Researcher: The surface this antibody Fv covers on pig liver fatty acid-binding protein takes in the turn between two helices and the neighbouring strands and loops.

The target sequence is: MNFSGKYQVQSQENFEAFMKAVGLPDELIQKGKDIKGTSEIVQNGKHFKLTITTGSKVVQNEFTLGEECEMETLTGEKVKTVVQLEGDNKLVTTFKGIKSVTELNGDIITSTMTLGDIVFKRISKRI

The starting binder is: VH: QVQLVQSGAEVKKPGASVKVSCKAFGYTFTAYYMHWVRQAPGQGLEWVGWIFPEDGETNYAQKFQGRVTMTRDTSISTAYMELSRLRSDDTAVYYCARDAPLSSALPIWGQGTMVTVSS VL: DIQMTQSPSSVSASVGDRVTIACRASESIDKYLNWYQQRPGKAPQLLIYAATYLQSGVPSRFSGSGSGTDFTLTINSLQPEDFATYYCQQYYTDSWTFGGGTKLEIK

Backbone model:
């Protein structure tokens, strides 16, 4: 399964509730709540480069499956995590009580982030 | 409503131990770090450590290593802090406080538990 | 451990005044600093995190600035409910430390 491609956000659910629960500042929540951003994934074997564009903000992260990596939060803080591939189509990581699952089926990416009972879901389509 | 409710005041003699409880309401107890912070009368705030309730992992301030034990009971959404070999300078209000995963700050605090250590 | 030094230890001001409180770290902590307010007899409340972001529900008269070793909390147009002690706290290391506090007294 190859995740490479450009993706356009189609829908998202529970953005505000989730982002508030994880501690994102109200200022950033208000700026981001109605923006349908894009993402680009470049996969070479186990190596991934993700570029997420939300309005004028661009966040880039790189990781290798199974290896500890450092990812940047929306506040600019760095966190350490490990991204695993489950089956052939799911990228899974956990950090600080948050579970993130990114699943590719055909041209559709479903991203789910869970904190306790709060579930954020984002659906994006390859363009 | 998110809330932390702590056990009542304690009076202890030097050399004893104390165990303070902190019951969580209104959120998924296991998903957030729980911190303990103390404040001696008329003094500032002092971080004691944290526990992650999901797996029970702990991290203690160096000053309390060997004397503090943090535990939890996930079936009743309750965190505990036990401090042993008490001294008079352990007299303080002990607070539990919950973090938010991406801010590394303490937005939610319990009401505090006064622990008095005296002969 | 990283030492956090607050100044002044106390300040008196009038309603409507602008007040600044300083916090200095013994070594660089980047922007990894929080500010708390504690009213007499109450638990602390988070005001600002990551040096500059206001916690939800905190009035806009509060602001934070700084990076590295020198940080400032500013209260514009002081209100009667701002009578409290203010603490900075670093989380740059796994061993969190608080400043000694600044007591704000309203004239």
């Amino acid at each position: 399964m190859n995740f490479s491609g450009k993706y356009q956000v189609q829908s998202q659910e529970n953005f505000e509730a989730f982002m508030k629960a994880v501690g994102l500042p109200d200022e950033l929540i208000q700026k981001g709540k109605d923006i349908k951003g894009t993402s680009e994934i470049v996969q070479n074997g186990k190596h991934f480069k993700l570029t997420i564009t939300t309005g004028s903000k661009v966040v880039q992260n790189e990781f290798t499956l199974g290896e500890e990596c450092e990812m940047e939060t929306l506040t600019g803080e760095k966190v350490k995590t490990v991204v695993q591939l489950e089956g052939d189509n799911k990228l899974v990581t956990t950090f600080k009580g948050i579970k993130s699952v990114t699943e590719l089926n055909g041209d559709i990416i479903t991203s789910t982030m869970t904190l306790g009972d709060i579930v954020f879901k984002r659906i994006s389509k390859r363009i | 409503q998110v809330q932390l409710v702590q056990s009542g005041a304690e009076v202890k003699k030097p050399g004893a131990s104390v165990k303070v409880s902190c019951k969580a309401f209104g959120y998924t107890f296991t998903a957030y770090y729980m911190h303990w912070v103390r404040q001696a009368p008329g003094q500032g705030l002092e971080w004691v450590g944290w526990i992650f309730p999901e797996d029970g992992e702990t991290n203690y301030a160096q000053k309390f290593q060997g004397r503090v034990t943090m535990t939890r009971d996930t079936s009743i959404s309750t965190a505990y802090m036990e401090l042993s070999r008490l001294r008079s300078d352990d007299t303080a209000v002990y607070y539990c406080a919950r973090d938010a995963p991406l801010s590394s700050a303490l937005p939610i605090w319990g009401q505090g538990t006064m622990v008095t250590v005296s002969s | 451990d990283i030492q956090m030094t607050q100044s002044p230890s106390s300040v008196s001001a009038s309603v409507g005044d602008r007040v600044t409180i300083a916090c200095r770290a013994s070594e660089s902590i980047d922007k990894y600093l929080n500010w708390y307010q504690q009213r007499p007899g109450k638990a602390p409340q988070l005001l600002i995190y990551a040096a500059t972001y206001l916690q939800s529900g905190v009035p806009s008269r509060f602001s934070g600035s700084g990076s590295g070793t020198d940080f400032t909390l500013t209260i514009n147009s002081l209100q009667p409910e701002d009578f409290a002690t203010y603490y900075c706290q670093q989380y740059y290391t796994d061993s969190w430390t608080f400043g000694g506090g600044t007591k704000l007294e309203i004239k």

Modeller: All structures and binding outcomes here are computational estimates, and none has been measured. Binder residues carry VH or VL, unprefixed residues are the target's, and numbering is sequential along each chain. Each mutant is built on and compared with the reference, the best design so far.

Researcher: Take VH D99S, VH A100R and VL D94E. VH D99 forms a salt bridge with K96, VH A100 grazes A21, V22 and G23, and VL D94 has no stable contact. Say whether these mutations raise predicted binding.

Modeller: They don't; they lower it sharply. The salt bridge goes, and VH R100 lies against V22 and G23, hydrogen-bonding to the K20 backbone near that lysine's positive charge. The binder shifts and loses contacts with L115, G116 and D117. Lost attraction and added repulsion may both contribute.

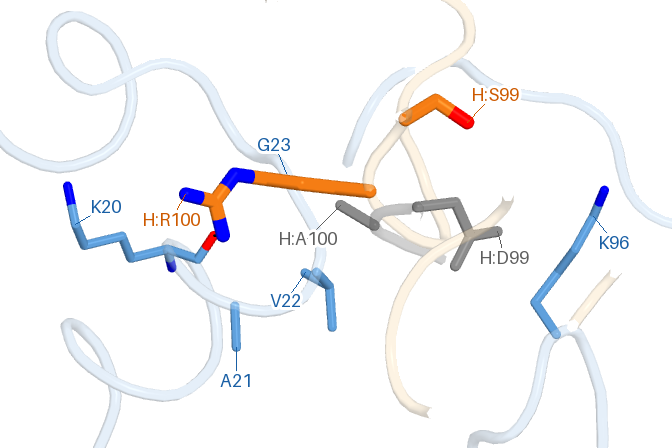
VH A100R and VH D99S, with old side chains gray, new ones orange, and target K20, A21, V22, G23 and K96 blue. Here and below, any dashes link polar atoms that lie close in one sampled model; the text counts only contacts that most of the models share.

Researcher: VH S103 only brushes V22, G23 and E77. What is your best estimate: does VH S103A strengthen, weaken or preserve binding?

Modeller: Preserves it, by this estimate, so the reference stays. The alanine settles against G23, while losses elsewhere, including the K96 salt bridge, may offset that gain.

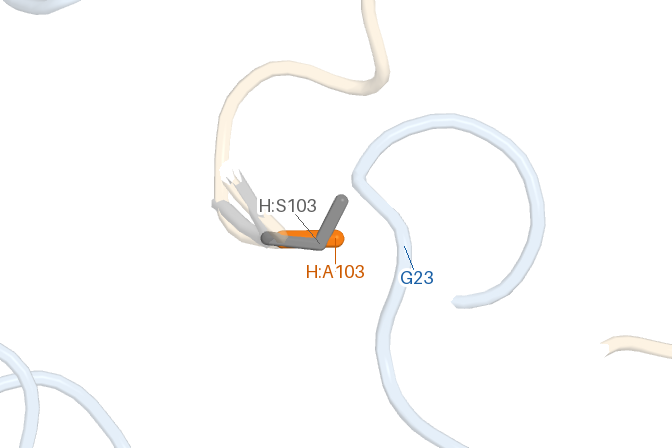
VH S103A beside target G23.

Researcher: VH Y32, in CDR-H1, rests on L115. Does VH Y32N make the modelled binding better?

Modeller: No, it is predicted to bind far worse, and no reliable bound arrangement emerges. A short, polar asparagine probably cannot cover the leucine as tyrosine does.

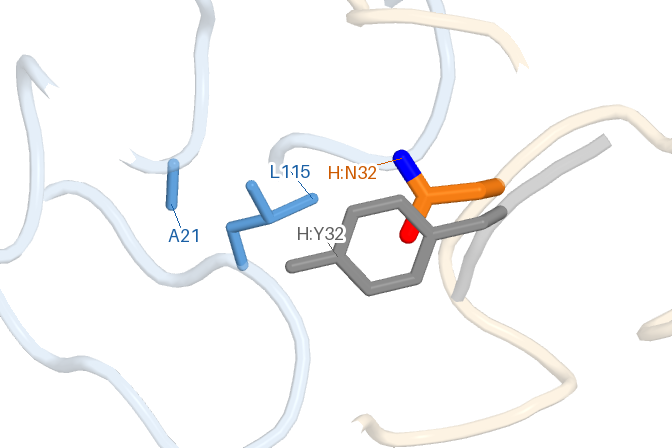
VH Y32N with target A21 and L115.

Researcher: VH P101 contacts V22, K96, I98 and L115, and its backbone hydrogen-bonds to K96. VH Y32 meets L115, and VL Y32 meets E77. Is VH Y32F with VH P101L and VL Y32K a predicted gain in affinity?

Modeller: No, predicted affinity falls steeply, and the binder's placement becomes uncertain. Losing proline's rigidity may disturb CDR-H3, but the three effects cannot be separated.

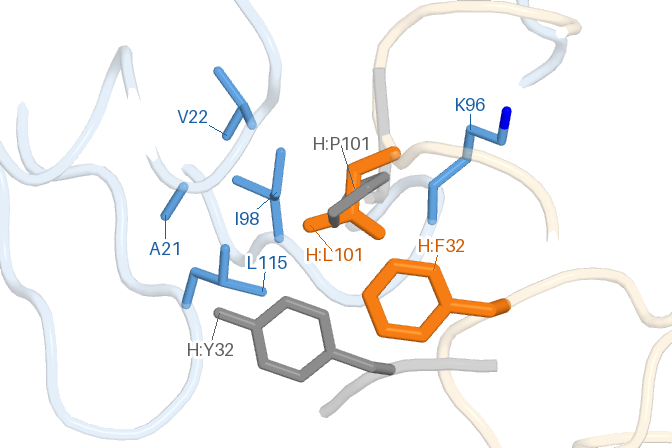
VH P101L and VH Y32F with target V22, K96, I98 and L115.

Researcher: VL Y53, in CDR-L2, lies against P25 and T75. Should the VL Y53W mutant bind worse than the reference?

Modeller: No, it is expected to bind about the same, and it is not kept. Tryptophan retains both contacts and reaches L28, suggesting room for a larger ring but little reward for it.

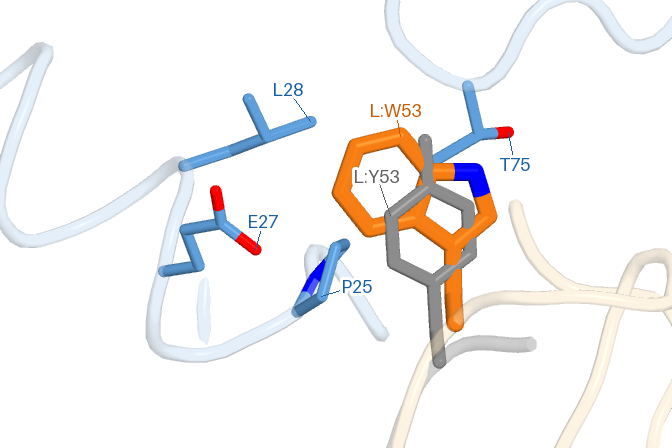
VL Y53W with target P25, E27, L28 and T75.

Researcher: VH T28 touches G116 and hydrogen-bonds to the D117 backbone. Say whether VH T28Y raises predicted binding.

Modeller: It doesn't; predicted binding is flat, and threonine stays. The ring lies over G116 and D117 without the hydrogen bond, perhaps an even trade. Elsewhere, VH Y32 gains a bond to the A21 backbone and the K96 salt bridge drops out.

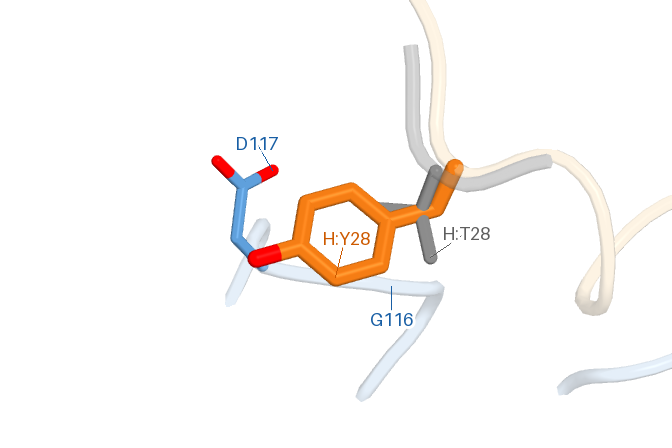
VH T28Y beside target G116 and D117.

Researcher: VH L102 nestles against V22, F95 and I98, with a backbone-to-backbone hydrogen bond to V22. VH S104 hydrogen-bonds to K96, and VH Y32 covers L115. What is your estimate for VH Y32K, VH L102H and VH S104K together?

Modeller: They weaken binding greatly, by this estimate, leaving no dependable pose. Plausibly, polar groups suit the hydrophobic patch poorly and a lysine near K96 is repelled, though no single cause is isolated.

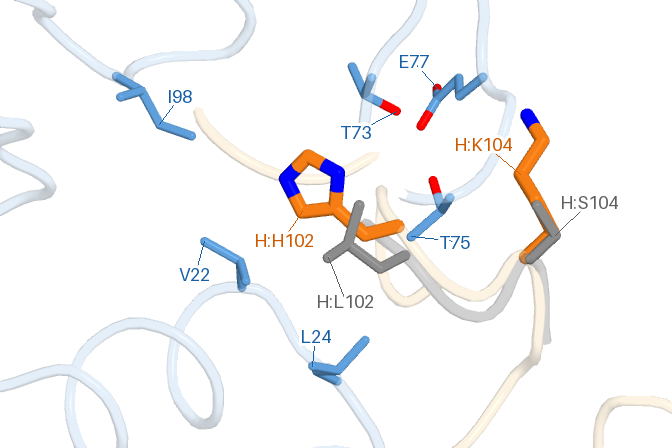
VH L102H and VH S104K near target V22, L24, T73, T75, E77 and I98, with the old binder overlaid on the new pose.

Researcher: VH A31 skims K96, G97, L115 and G116, VH A100 skims A21 to G23, and VH P101 sits among V22, K96, I98 and L115. Do VH A31F, VH A100L and VH P101V improve modelled binding?

Modeller: No, it comes out far worse, with the binding geometry unresolved. Added bulk may crowd the interface, or the loop may need its proline.

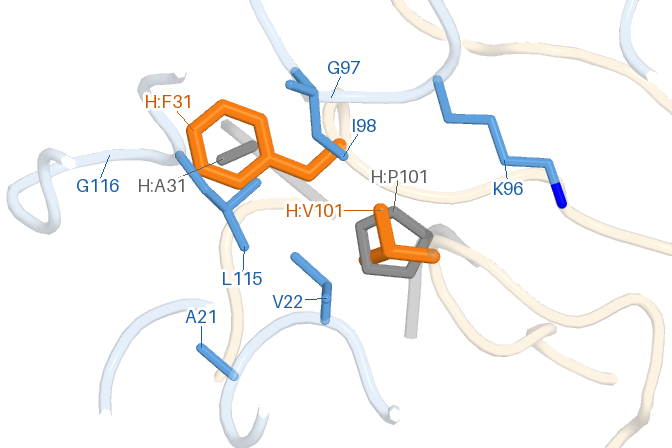
VH P101V and VH A31F with target V22, K96, G97, I98, L115 and G116.

Researcher: VH A100 and VH S103 make only glancing contact around V22 and G23, and VL Q55 has no lasting contact. Is VH A100F with VH S103A and VL Q55Y a predicted gain in affinity?

Modeller: Yes, computed affinity improves slightly, and this mutant becomes the reference. VH F100 covers V22 and G23, VH A103 meets G23, and VL Y55 stays unengaged. Closer packing on this turn may outweigh losing the VH S104 bond to K96 and the VH F52 contact with G97, but no one mutation can take the credit.

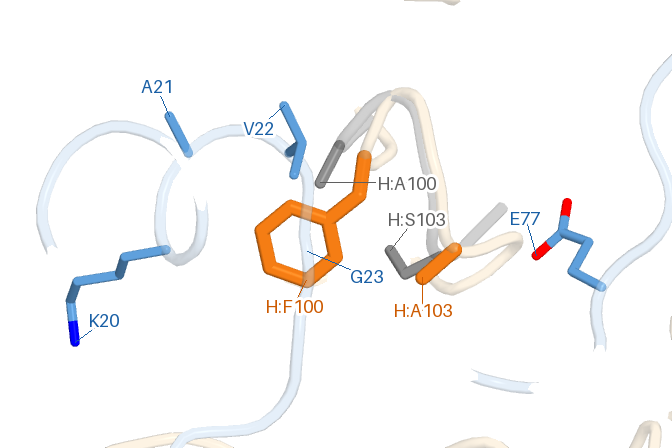
VH A100F and VH S103A with target K20, A21, V22, G23 and E77.

Researcher: Now VH F52 leans on K96, VH P101 on V22, I98 and L115, and VH A103 on G23. Should a mutant with VH F52T, VH P101Q and VH A103R bind worse than the reference?

Modeller: Yes, far worse in the prediction, with no trustworthy pose. Three nonpolar side chains become polar or charged at once, which probably undermines the packing.

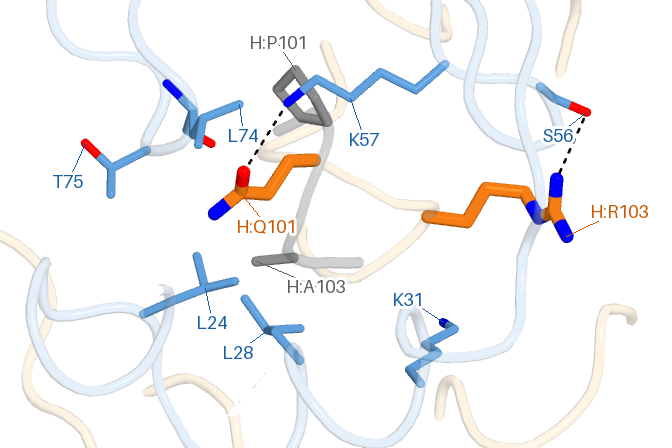
VH P101Q and VH A103R near target L24, L28, K31, K57 and T75, with the old binder overlaid on the new pose.

Researcher: VH A103 sits against G23. Say whether VH A103P raises predicted binding.

Modeller: It doesn't; it probably lowers it, so alanine stays. Proline only grazes V22, G23 and E77, and its constrained backbone may hold the loop less snugly against the target.

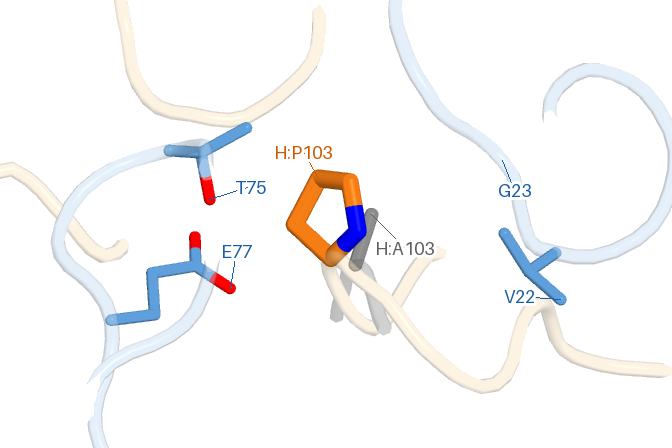
VH A103P with target V22, G23, T75 and E77.

Researcher: VH Y32 still rests on L115. Would you estimate that VH Y32M strengthens, weakens or preserves binding?

Modeller: Weakens it, by this estimate. Methionine also touches L115, so the contacts alone don't explain the drop. Tyrosine's flat, rigid shape may fit better than a flexible chain.

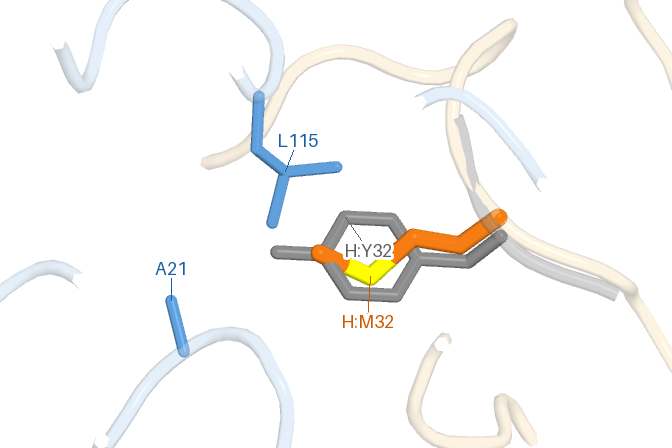
VH Y32M with target A21 and L115.

Researcher: VH F100 covers V22 and G23. Does VH F100Q make the modelled binding better?

Modeller: Yes, predicted binding goes up, and this is the new reference. Glutamine keeps only the G23 contact, but VH F52 returns to G97, VH S104 regains its bond to K96, and VL Y32 bonds to the K78 backbone. A slimmer, polar side chain may let the surrounding loops seat better.

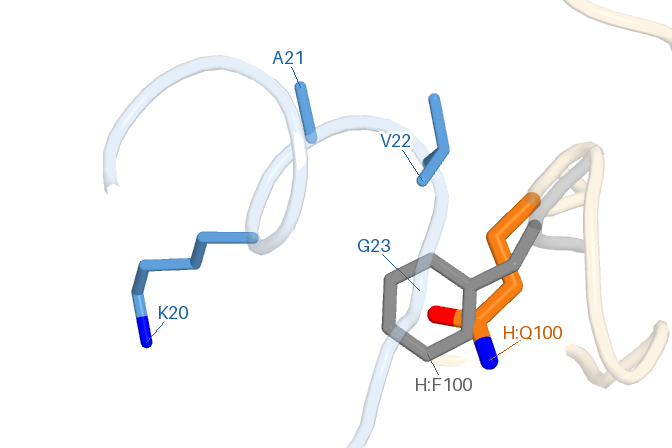
VH F100Q with target K20, A21, V22 and G23.

Researcher: Here VH A103 just brushes G23, T75 and E77, VH S104 hydrogen-bonds to K96, and VL D30 has no stable contact. Is VH A103S with VH S104N and VL D30S a predicted gain in affinity?

Modeller: No, it reduces computed affinity. VH S103 meets G23, VH N104 still bonds to K96, and VL S30 stays unengaged. VH F52 leaves G97, but other contacts form, so the cause is unclear.

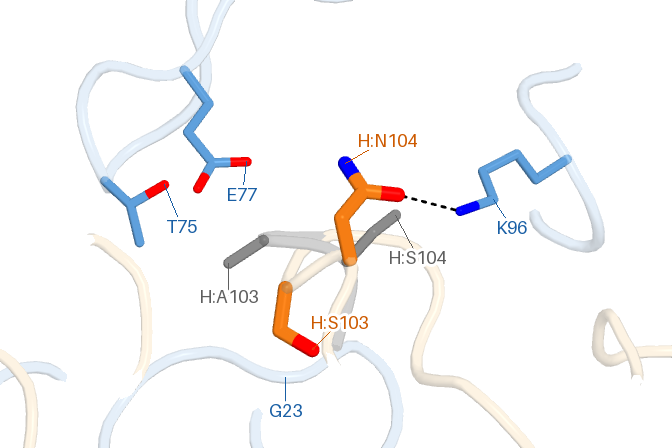
VH A103S and VH S104N with target G23, T75, E77 and K96.

Researcher: VH Q100 lies against G23. Should the VH Q100S mutant bind worse than the reference?

Modeller: Yes, it is expected to bind worse. Serine scarcely reaches the target, VL Y49 stops packing against G23, and VH F52 moves from G97 to K96. Glutamine may offer enough length to reach the turn without phenylalanine's bulk.

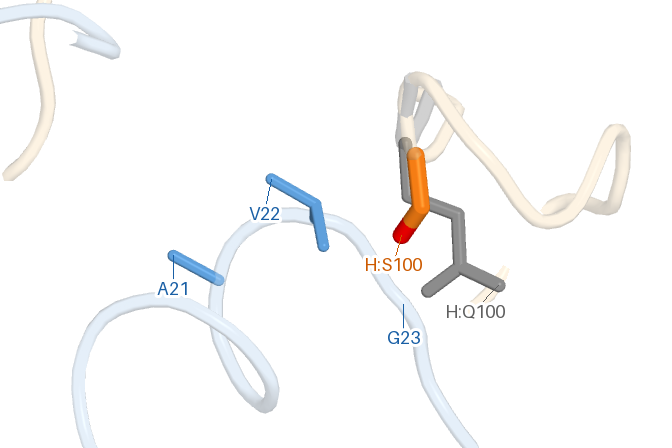
VH Q100S with target A21, V22 and G23.

Researcher: VH D99 pairs with K96, VH Q100 touches G23, and VL W96 has no persistent contact. Say whether VH D99E, VH Q100W and VL W96Y together raise predicted binding.

Modeller: They don't; they lower it. VH E99 keeps the salt bridge, VH W100 touches G23 and bonds to the K20 and A21 backbones, and VL Y96 grazes K96. However, VH P101 leaves V22 and I98, and VH S104 loses K96. The larger residues may push CDR-H3 out of its seat despite the added bonds.

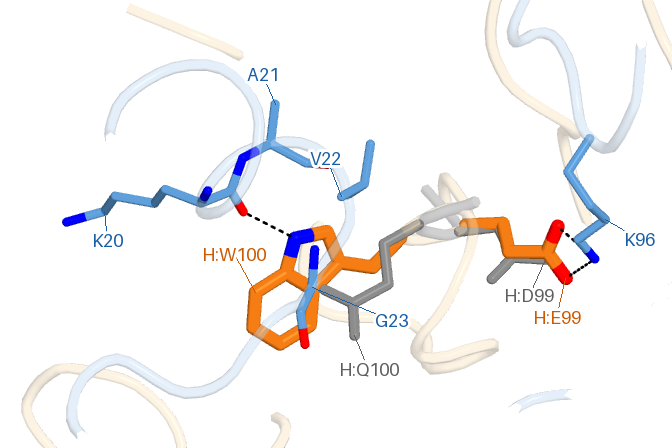
VH Q100W and VH D99E with target K20, A21, V22, G23 and K96.

Researcher: VL A50, in CDR-L2, hardly reaches E77. By your estimate, does VL A50Y strengthen, weaken or preserve binding?

Modeller: Strengthens it, by this estimate, and it joins the reference. Tyrosine lies over G76 and E77 and hydrogen-bonds to the G76 backbone. VH A103 also closes on T75, and VL Y53 bonds to the T75 backbone. Glycine leaves its backbone accessible, which probably suits a flat ring bearing a hydroxyl.

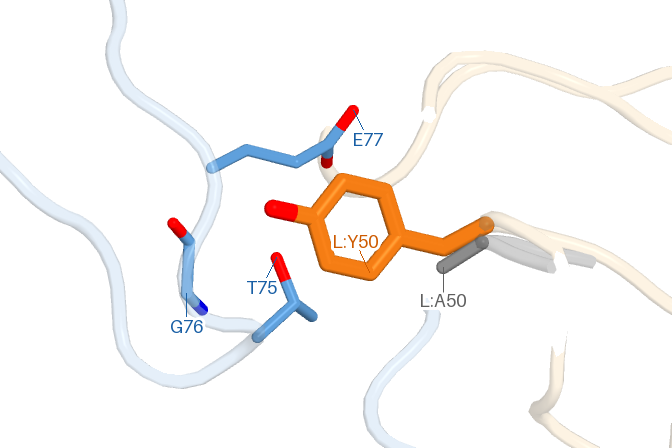
VL A50Y with target T75, G76 and E77.

Researcher: Which design ranks best overall?

Modeller: The one carrying VH A100Q, VH S103A, VL A50Y and VL Q55Y relative to the start. It is predicted to bind far better than the starting binder, with a confidently modelled interface.

Its sequence is: VH: QVQLVQSGAEVKKPGASVKVSCKAFGYTFTAYYMHWVRQAPGQGLEWVGWIFPEDGETNYAQKFQGRVTMTRDTSISTAYMELSRLRSDDTAVYYCARDQPLASALPIWGQGTMVTVSS VL: DIQMTQSPSSVSASVGDRVTIACRASESIDKYLNWYQQRPGKAPQLLIYYATYLYSGVPSRFSGSGSGTDFTLTINSLQPEDFATYYCQQYYTDSWTFGGGTKLEIK

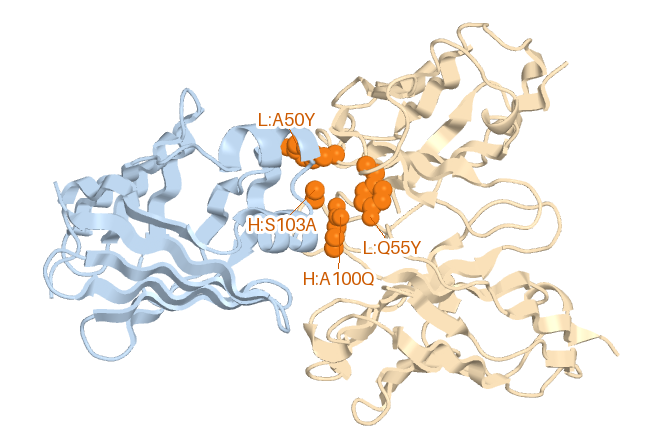
The whole final complex, with the target pale blue, the binder pale orange, and side chains that differ from the start as orange spheres.

Researcher: What does this target want from a binder?

Modeller: The predictions favor a nonpolar centre, with VH P101 and VH L102 against the patch formed by V22, F95, I98 and L115, and tyrosine at VH 32 covering L115. Beside it, K96 is held by the acidic VH D99, the small hydroxyl side chain of VH S104 and the ring of VH Y33. Apart from VH Y32, support for these comes from modelled contacts and, for some, combined mutants.

Single mutations give clearer preferences: glutamine over phenylalanine or serine at VH 100, facing G23, and tyrosine over alanine at VL 50, facing G76 and E77. VH 103 suits alanine or serine, while larger aromatics at VH 28 and VL 53 are tolerated without predicted benefit.

The predictions argue against asparagine or methionine at VH 32, and probably against proline at VH 103. Every mutant that replaces VH P101 or adds a positive charge to CDR-H3 ranks far worse, although each carries other mutations too. The favored designs add contact with the target's exposed backbone while keeping CDR-H3 seated on the hydrophobic patch and K96.